# Fitting a minibinder to a bacterial tetratricopeptide repeat protein

The surface covered on this bacterial tetratricopeptide repeat protein was mostly helical, with aromatic and aliphatic side chains set among glutamates and lysines. A 93-residue minibinder lay across it, making most of its contacts through its first helix. All structures and binding effects here were computed, and however plausible, they remain unmeasured predictions.

Target sequence: MAKQDDPDWWTTAIGLEAQGKLGAAEKVIRRALDPQGEPSSAQIAYLYELRCRRLAKEGRFEEARAAAETGYSFMCEYASGATSGCEGIALSQEANLYRKTLDKALRQAEAKAVPRVKRKLT

Starting binder: LNLFSDDEDANNHKIYRYAVRLIEQGYYNIAEILVTILQLLPQENPDMELIYYYLDQLEEEIARARRDPEKQELADILQMILDYFKEKAEEAQ

Predicted complex (target, then binder):
């Protein structure tokens, strides 16, 4: 179901993400879901991506991975319904990059939490 | 505002995601332009003439959006994507 009257929630969320305000971006998307009741799988996947990145920033890595898994499941579901052409290419690439980029972000966040402690050992 | 970072995979992910959103909103032509450029740029020997053709098409879509008061945020995001693509096109030459 489209958010017919306010594409601004999507644009607003992207802008907040660009500012590093991941929690605020997540809230904007979540508010857009509640009144309409039937969000697209891509919209849900973006919500869980932002949640994953926020949880990783907070050091909550198990919860972040669960969010990434949930988001990836929605991406795969949406991609499985794709037709050929532009839509199919975009959904296939988004699903591939979704997992790749979130796995990378989680590994980097986990590495910063552990090697900082180890680097202080001489 | 800086939508993009040094992580090219993350940047491309954001653009593909936005293209999917544009398809949902009925902006099929704009989405096709974005996806086409994203497919051409990472090729080993990218077709730069075709890339510049689609960059020109994107500029035209931005100009069209600028003429509609309700589409200023769309135009702003597309401008950031265009600037990013121009950067990548220059690096590819």
């Amino acid at each position: 179901m489209a958010k017919q009257d306010d594409p601004d929630w999507w644009t607003t969320a992207i802008g907040l993400e660009a500012q590093g305000k991941l929690g605020a971006a997540e809230k904007v998307i979540r508010r857009a879901l509640d009144p309409q009741g039937e969000p697209s799988s891509a919209q849900i996947a973006y919500l869980y991506e932002l949640r994953c990145r926020r949880l990783a920033k907070e050091g909550r890595f198990e919860e972040a991975r669960a969010a990434a898994e949930t988001g990836y499941s929605f991406m795969c579901e949406y991609a499985s319904g794709a037709t050929s052409g532009c839509e199919g290419i975009a959904l296939s690439q988004e699903a591939n990059l979704y997992r790749k980029t979130l796995d990378k972000a989680l590994r980097q966040a986990e590495a910063k939490a552990v090697p900082r402690v180890k680097r202080k050992l001489t | 505002l800086n939508l993009f970072s040094d992580d090219e995979d993350a940047n491309n992910h954001k653009i593909y995601r936005y293209a999917v959103r544009l398809i949902e909103q009925g902006y099929y032509n704009i989405a096709e332009i974005l996806v086409t450029i994203l497919q051409l740029l990472p090729q080993e020997n990218p077709d730069m003439e075709l890339i510049y053709y689609y960059l020109d098409q994107l500029e035209e879509e931005i100009a069209r959006a600028r003429r509609d008061p309700e589409k200023q945020e769309l135009a702003d995001i597309l401008q950031m994507i265009l600037d990013y693509f121009k950067e990548k096109a220059e690096e590819a030459q």

Substituted residues always belonged to the binder, and the residues they contacted belonged to the target.

## The first helix and its aromatic partners

Trial 1 changed Val20 to Arg and Arg21 to Met. Val20 had rested against target Tyr78, Ala90 and Leu91, and Arg21 against Trp9 and Trp10. The pair was predicted to boost binding and was carried forward. Arg20 formed a salt bridge with target Glu94 and a hydrogen bond to Ser41, while Met21 settled against Trp10, Ala42 and Tyr46. The pair probably placed charge where it had an acidic partner and a flexible hydrophobic chain among aromatic rings, though neither substitution was tested alone.

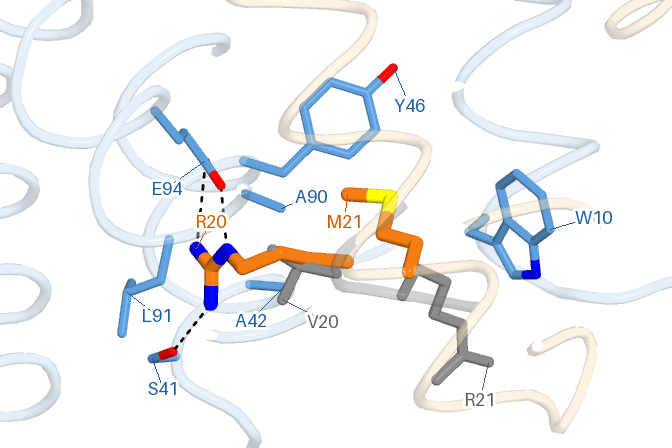
Val20 to Arg and Arg21 to Met near target Trp10, Ser41 and Glu94, with old side chains gray, new ones orange and target residues blue. In every panel, a dashed line is a polar contact in that particular model; some don't hold up in repeat predictions, and the text doesn't count them.

Trial 2 combined Arg17 to Phe, Leu22 to Glu and Glu73 to Asp. Arg17 had formed salt bridges with target Glu17 and Glu49, Leu22 had touched Trp10, and Glu73, in the fourth helix, had hydrogen-bonded to Thr11. The modelled interface deteriorated sharply. Phe17 lay against target Ile14, Tyr46 and Glu94 but could not pair with the acids, and Glu22 and Asp73 only grazed their partners. Lost charge pairing and poorer cover for the tryptophan were both plausible costs.

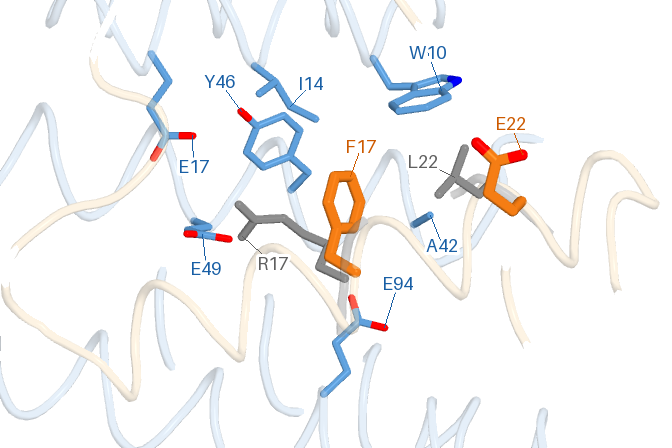
Arg17 to Phe and Leu22 to Glu, with target Trp10, Glu17 and Glu49.

Trial 3 tested Glu24 to Asp and Glu70 to Leu. Glu24 had hydrogen-bonded to target Ser40, whereas Glu70 sat in a loop without a lasting partner. Predicted binding was essentially unchanged, and neither substitution was kept. Asp24 lost the bond and sat near target Glu87, a like charge, suggesting that this bond contributed little.

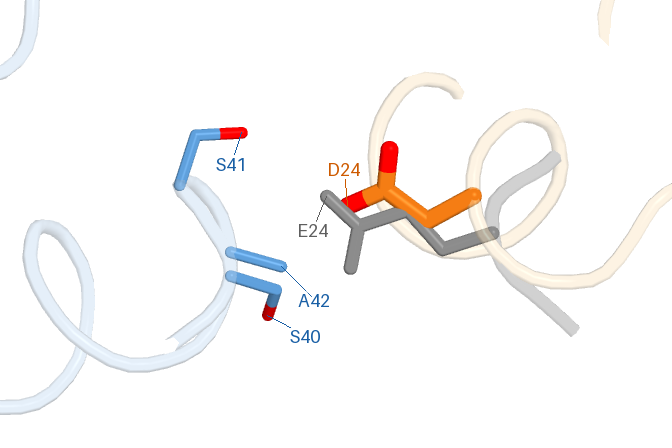
Glu24 to Asp beside target Ser40, Ser41 and Ala42.

Trial 4 introduced Tyr16 to Ile, Arg17 to Tyr, Gly26 to Met and Gln39 to Phe. Tyr16 had covered target Ala90, Gln93, Glu94 and Leu97, beside the salt bridges of Arg17. Gln39, in the second helix, had touched Ile89, and loop residue Gly26 had no regular partner. The set was predicted to diminish binding greatly. The binder could not be placed reliably, so new contacts were unknown, although removing two well-connected neighbours was a likely cause.

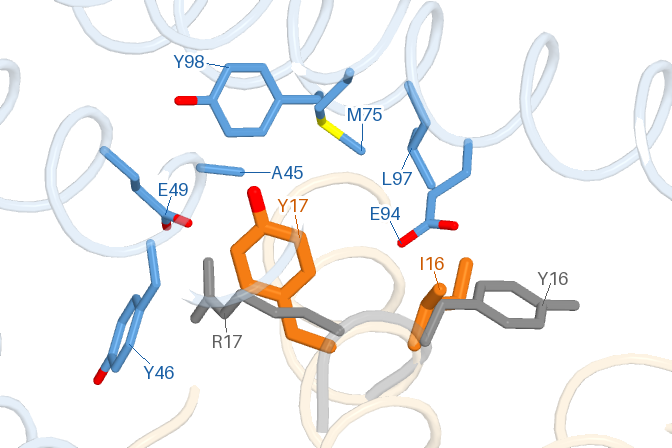
Arg17 to Tyr and Tyr16 to Ile, with target Glu49, Glu94 and Leu97.

## The amino-terminal end and the flanking helices

In trial 5, the substitutions were Leu1 to Arg, Leu3 to Lys, Tyr18 to Arg and Gln39 to Tyr. Leu1 had brushed target Ala18 and Gln19, Leu3 and Tyr18 had met Ile14, and Gln39 had met Ile89. The modelled interface deteriorated. The binder shifted, Arg18 only skimmed Ile14, and the other new residues found no stable contact. Charged side chains probably suited the nonpolar patch around target Ile14 poorly.

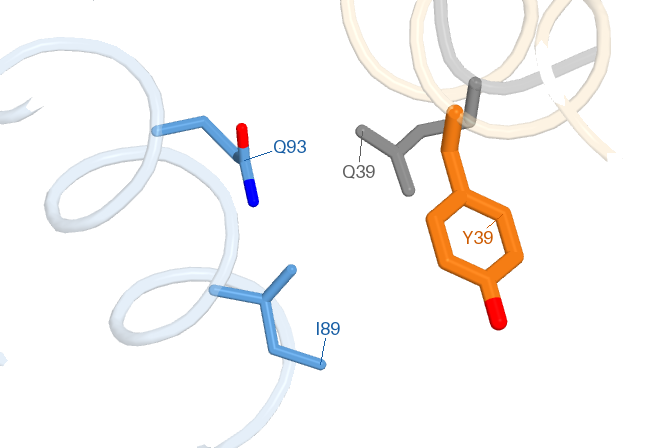
Gln39 to Tyr, with target Ile89 and Gln93.

Trial 6 changed Leu1 to Met, His13 to Tyr and Val35 to Ala. Leu1 had been peripheral, His13 had lain against target Glu94, Leu97 and Tyr98, and second-helix Val35 against Cys86 and Ile89. Predicted binding diminished markedly. Tyr13 kept the histidine's partners and added a hydrogen bond to target Glu49, Met1 grazed Ala18, and Ala35 lost contact. Shortening residue 35 may have cost useful packing, and the salt bridge from binder Lys14 to target Glu17 also disappeared.

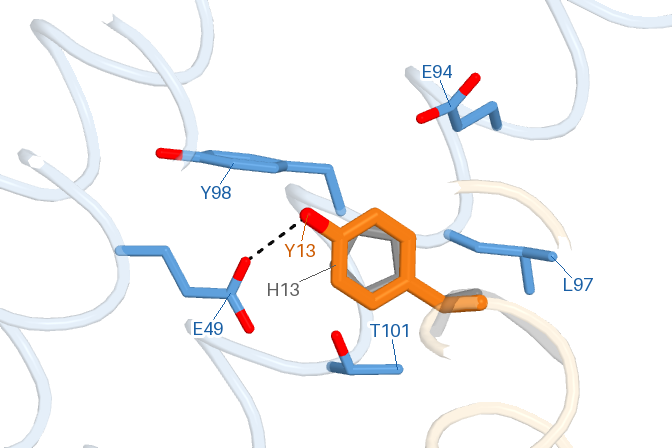
His13 to Tyr among target Glu49, Glu94, Leu97 and Tyr98.

Trial 7 paired Leu3 to Arg with Asp9 to Glu. Leu3 had touched target Ile14, while Asp9, early in the first helix, had touched Leu97 and paired with Lys100. Together they were predicted to diminish binding. Glu9 reached both Lys100 and Lys104 on the target, but Arg3 left Ile14. As in trial 5, losing that hydrophobic contact may have mattered, here despite an added salt bridge.

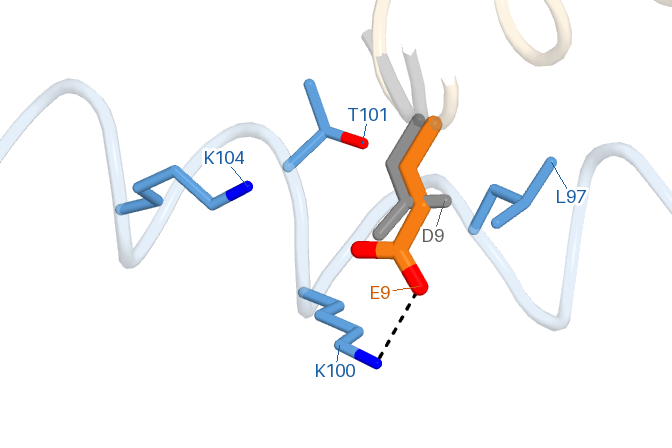
Asp9 to Glu near target Leu97, Lys100 and Lys104.

Trial 8 brought together His13 to Tyr, Glu32 to Leu and Gln39 to Val. His13 had contacted target Glu94, Leu97 and Tyr98, Glu32 had brushed Cys86, and Gln39 had rested on Ile89. The modelled interface deteriorated. Neither Leu32 nor Val39 held a contact. Tyr13 again bonded to target Glu49, and again binder Lys14 lost its salt bridge and Arg17 its packing on Glu94. The tyrosine may therefore have disturbed its neighbours, though it was never isolated.

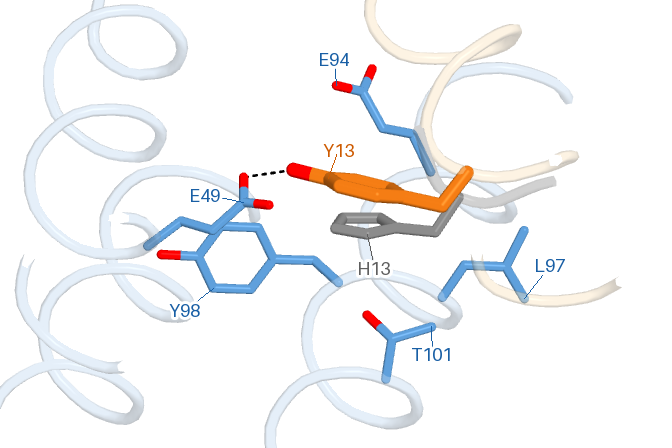
His13 to Tyr, with target Glu49, Tyr98 and Thr101.

Trial 9 tested Glu32 to Lys, Glu73 to Ala and Ile77 to Val. Glu32 had grazed target Cys86, while in the fourth helix Glu73 had bonded to Thr11 and Ile77 had covered Thr11 and Ile14. The combination was predicted to diminish binding substantially. Lys32 leaned on Cys86, Ala73 touched Thr11 without a hydrogen bond, and Val77 retained only Ile14. These modest changes did not readily explain so large a decline.

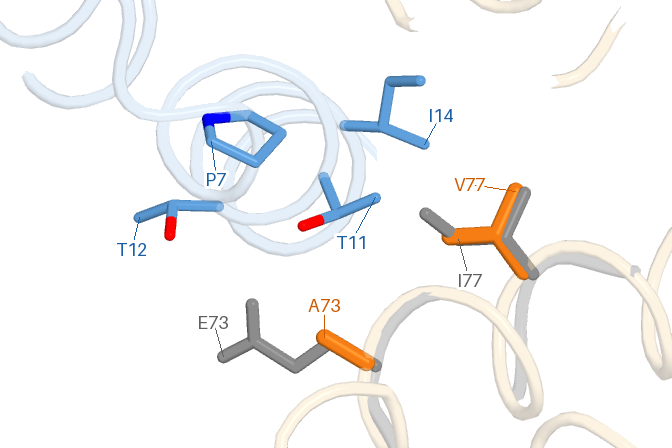
Ile77 to Val and Glu73 to Ala beside target Thr11 and Ile14.

Trial 10, still built on the trial 1 design, changed Leu1 to Met, His13 to Met and Val35 to Ile. Leu1 had skimmed target Ala18 and Gln19, His13 had met Glu94, Leu97 and Tyr98, and Val35 had met Cys86 and Ile89. The modelled interface improved, making this the best design so far. Met1 reached target Thr11 and Ile14, Met13 lay on Leu97 and Tyr98, and Ile35 on Cys86 and Ala90. Binder Arg17 also gained a salt bridge to Glu94. Since trial 6 shared Met1, the difference between them lay at positions 13 and 35, where a flexible nonpolar chain and a larger branched one plausibly fitted better.

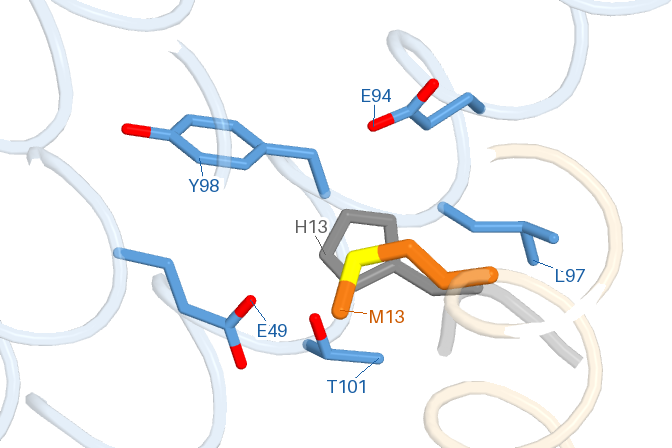
His13 to Met near target Glu94, Leu97 and Tyr98.

## Around the target's tryptophans and serines

Trial 11 combined Leu3 to Gly, Glu24 to Thr and Gln25 to Leu. Leu3 had covered target Trp10 and Ile14, Glu24 had bonded to Ser40, and Gln25 to the backbone of Asp5. Predicted binding diminished steeply. Gly3 and Leu25 had no lasting partners, and Thr24 only brushed target Tyr78. Given the tolerance at position 24 in trial 3, the other two losses seemed likelier causes, although threonine also tends to suit helices poorly.

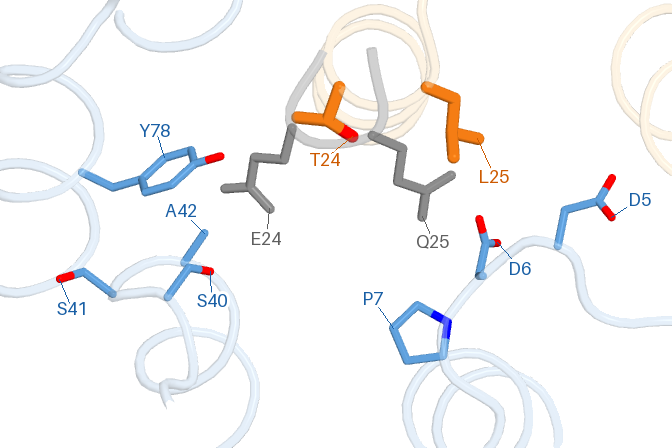
Glu24 to Thr and Gln25 to Leu, with target Asp5, Ser40 and Tyr78.

Trial 12 changed Met21 to Pro and Glu73 to Gly. Met21 had nestled against target Pro7, Trp9 and Trp10, and Glu73 had bonded to Thr11 near Asp6 and Asp8. The modelled interface deteriorated severely. Pro21 retained only Trp10, and Gly73 made no consistent contact. Proline lacks the amide hydrogen needed for helical bonding, so it probably strained the main binding helix as well as covering less surface.

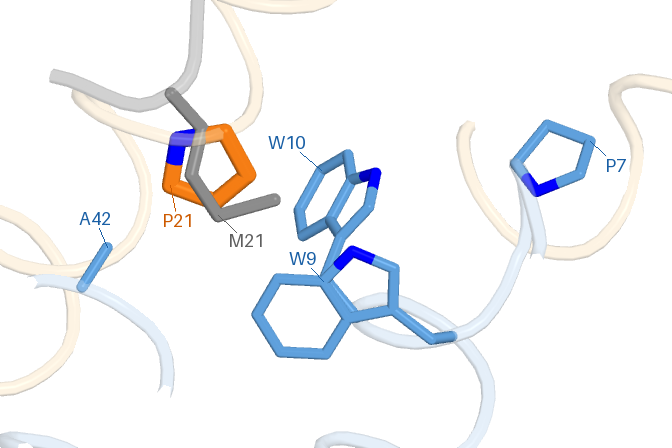
Met21 to Pro beside target Pro7, Trp9 and Trp10.

Trial 13 introduced Met1 to Glu, Ala10 to Lys, Arg17 to Gly and Glu24 to Ile. Met1 had touched target Thr11 and Ile14, Ala10 had grazed Thr101, and Glu24 had bonded to Ser40. Arg17 had lain along Ala42, Ala45 and Tyr46 while bridging Glu49 and Glu94. These substitutions were predicted to diminish binding drastically. No dependable arrangement of the complex emerged. Exchanging the central arginine for helix-loosening glycine was the leading suspect.

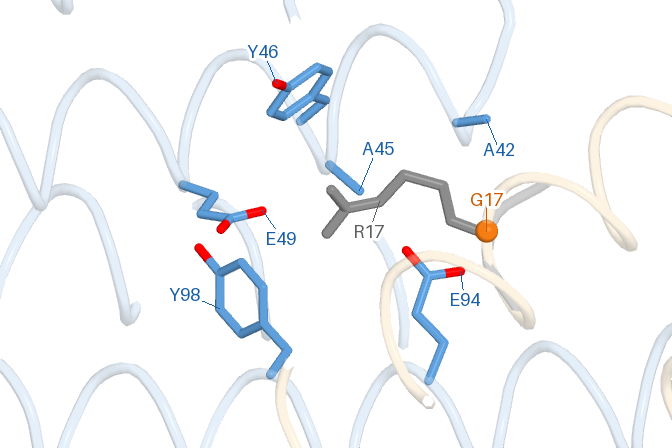
Arg17 to Gly, with the variant laid onto the earlier design's pose near target Tyr46, Glu49 and Glu94.

Trial 14 tested Asp9 to Ala, Met21 to Phe, Glu24 to Gln and Ile77 to Leu. Asp9 had paired with target Lys100, Met21 had contacted Pro7 and both tryptophans, Glu24 had bonded to Ser40, and Ile77 had touched Trp10. The modelled interface deteriorated. Phe21 met Trp9, Trp10 and Tyr46, and Leu77 met Trp10 and Ile14, but the Lys100 and Ser40 interactions vanished. The new packing apparently did not make up for what was lost.

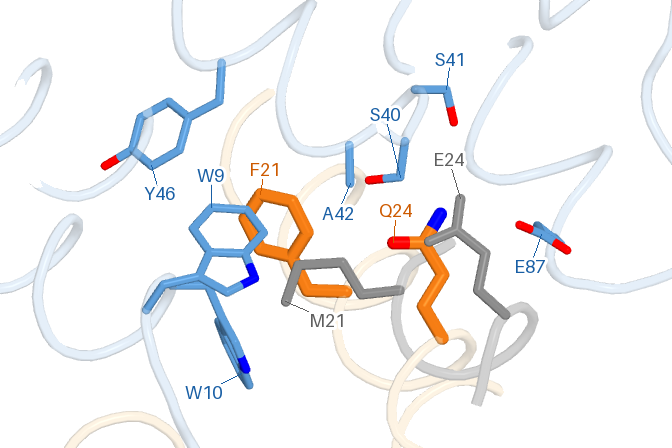
Met21 to Phe and Glu24 to Gln, with target Trp9, Trp10, Ser40 and Tyr46.

## Charged patches at the rim and centre

Trial 15 paired Ile35 to Ala with Glu73 to Lys. Ile35 had covered target Cys86 and Ala90, and Glu73 had bonded to Thr11 close to the acidic Asp6 and Asp8. The pair was predicted to diminish binding. Lys73 rested on Thr11 without that charge conflict, but Ala35 scarcely reached Cys86. As in trial 6, alanine seemed too small for position 35.

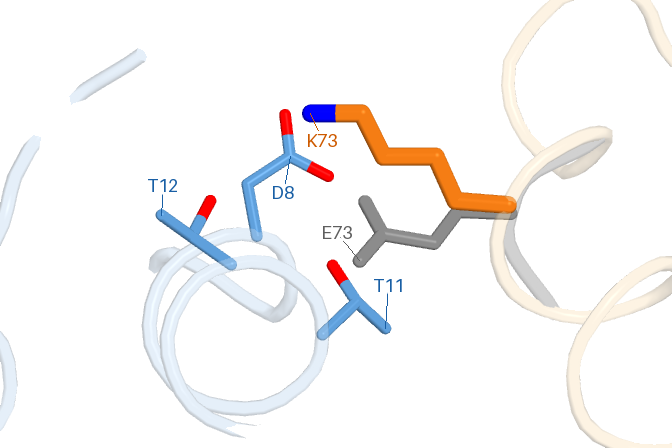
Glu73 to Lys near target Asp8 and Thr11, with the old binder laid onto the new pose.

Trial 16 changed Asn2 to Lys, Ala10 to Glu, Glu73 to Gly and Ile81 to Val. Asn2 had brushed target Ile14 and Ala10 had brushed Thr101. Glu73 had bonded to Thr11 beside the aspartates, and Ile81 had no regular partner. The modelled interface improved, and all four substitutions were kept. Glu10 formed a salt bridge with target Arg53 and touched Thr101, despite lying near Glu49. Lys2 grazed Ala18, Gly73 grazed Thr11, and Val81 stayed out of contact. The new bridge and relief of repulsion at position 73 may both have helped, although removing that acid had not rescued trials 9, 12 or 15.

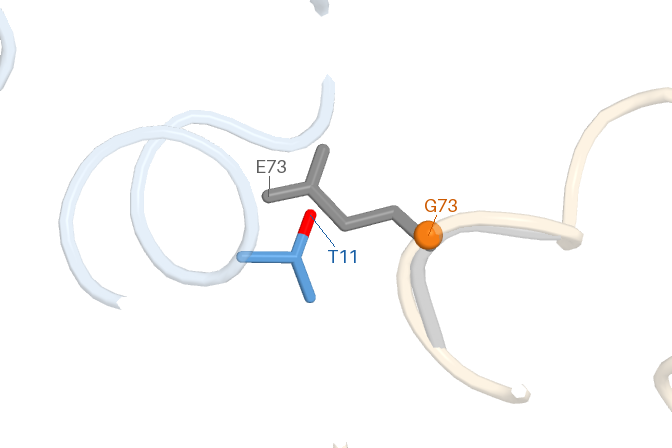
Glu73 to Gly beside target Thr11, with the old binder laid onto the new pose.

Trial 17 combined Met13 to Ala, Tyr16 to Ser, Arg17 to Lys and Glu32 to Arg. Met13 had touched target Leu97, Tyr98 and Thr101, and Tyr16 had covered Ala90, Gln93 and Glu94. Arg17 had bridged Glu49 and Glu94, and Glu32 had rested on Cys86. Against the best design so far, predicted binding diminished greatly. Ala13 lost Tyr98, Ser16 kept only Glu94, and Arg32 lost contact. Lys17 paired with target Glu17 and Glu49 but not Glu94. Conserving that charge was apparently insufficient when the surrounding packing was thinned.

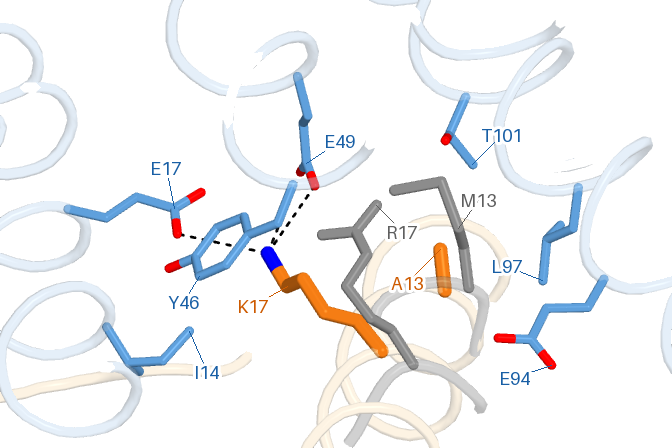
Arg17 to Lys and Met13 to Ala, with target Glu17, Glu49, Glu94 and Leu97.

## The interface as a whole

The best design overall came from trial 16 and carried the substitutions of trials 1, 10 and 16. Together they were predicted to boost binding greatly over the start.

Final binder: MKLFSDDEDENNMKIYRYARMLIEQGYYNIAEILITILQLLPQENPDMELIYYYLDQLEEEIARARRDPEKQGLADILQMVLDYFKEKAEEAQ

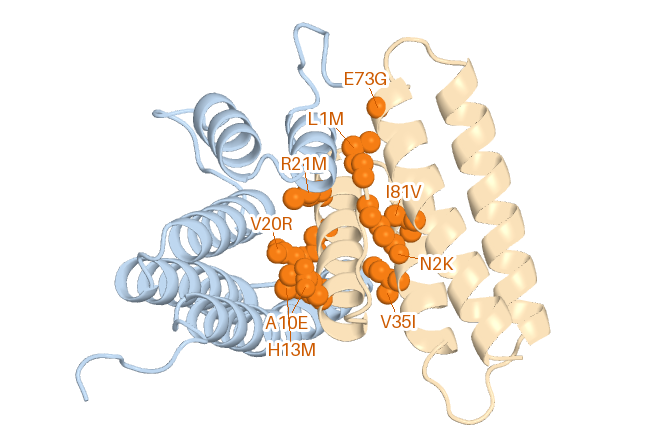
The final complex, with the target pale blue, the binder pale orange and side chains that differ from the start as orange spheres.

The predictions favored a first helix that combined charge pairing with broad packing. Binder Arg17 and Arg20 met the acidic centre at target Glu49 and Glu94, while binder Asp7, Asp9 and Glu10 paired with target Lys104, Lys100 and Arg53, respectively. Methionine suited position 13 against target Leu97 and Tyr98, and position 21 against the tryptophans, with a large aromatic retained at 16. On the flanks, the models favored leucine at 3 for target Ile14 and a branched hydrophobic residue at 35 for the Cys86 patch.

Because substitutions came in groups, the individual lessons remained inferences. The predictions favored avoiding replacement of Arg17, proline within the first helix, positive charge at position 3, and smaller side chains at 13, 16 and 35. An added hydrogen bond or salt bridge was often not enough when hydrophobic contact was given up elsewhere.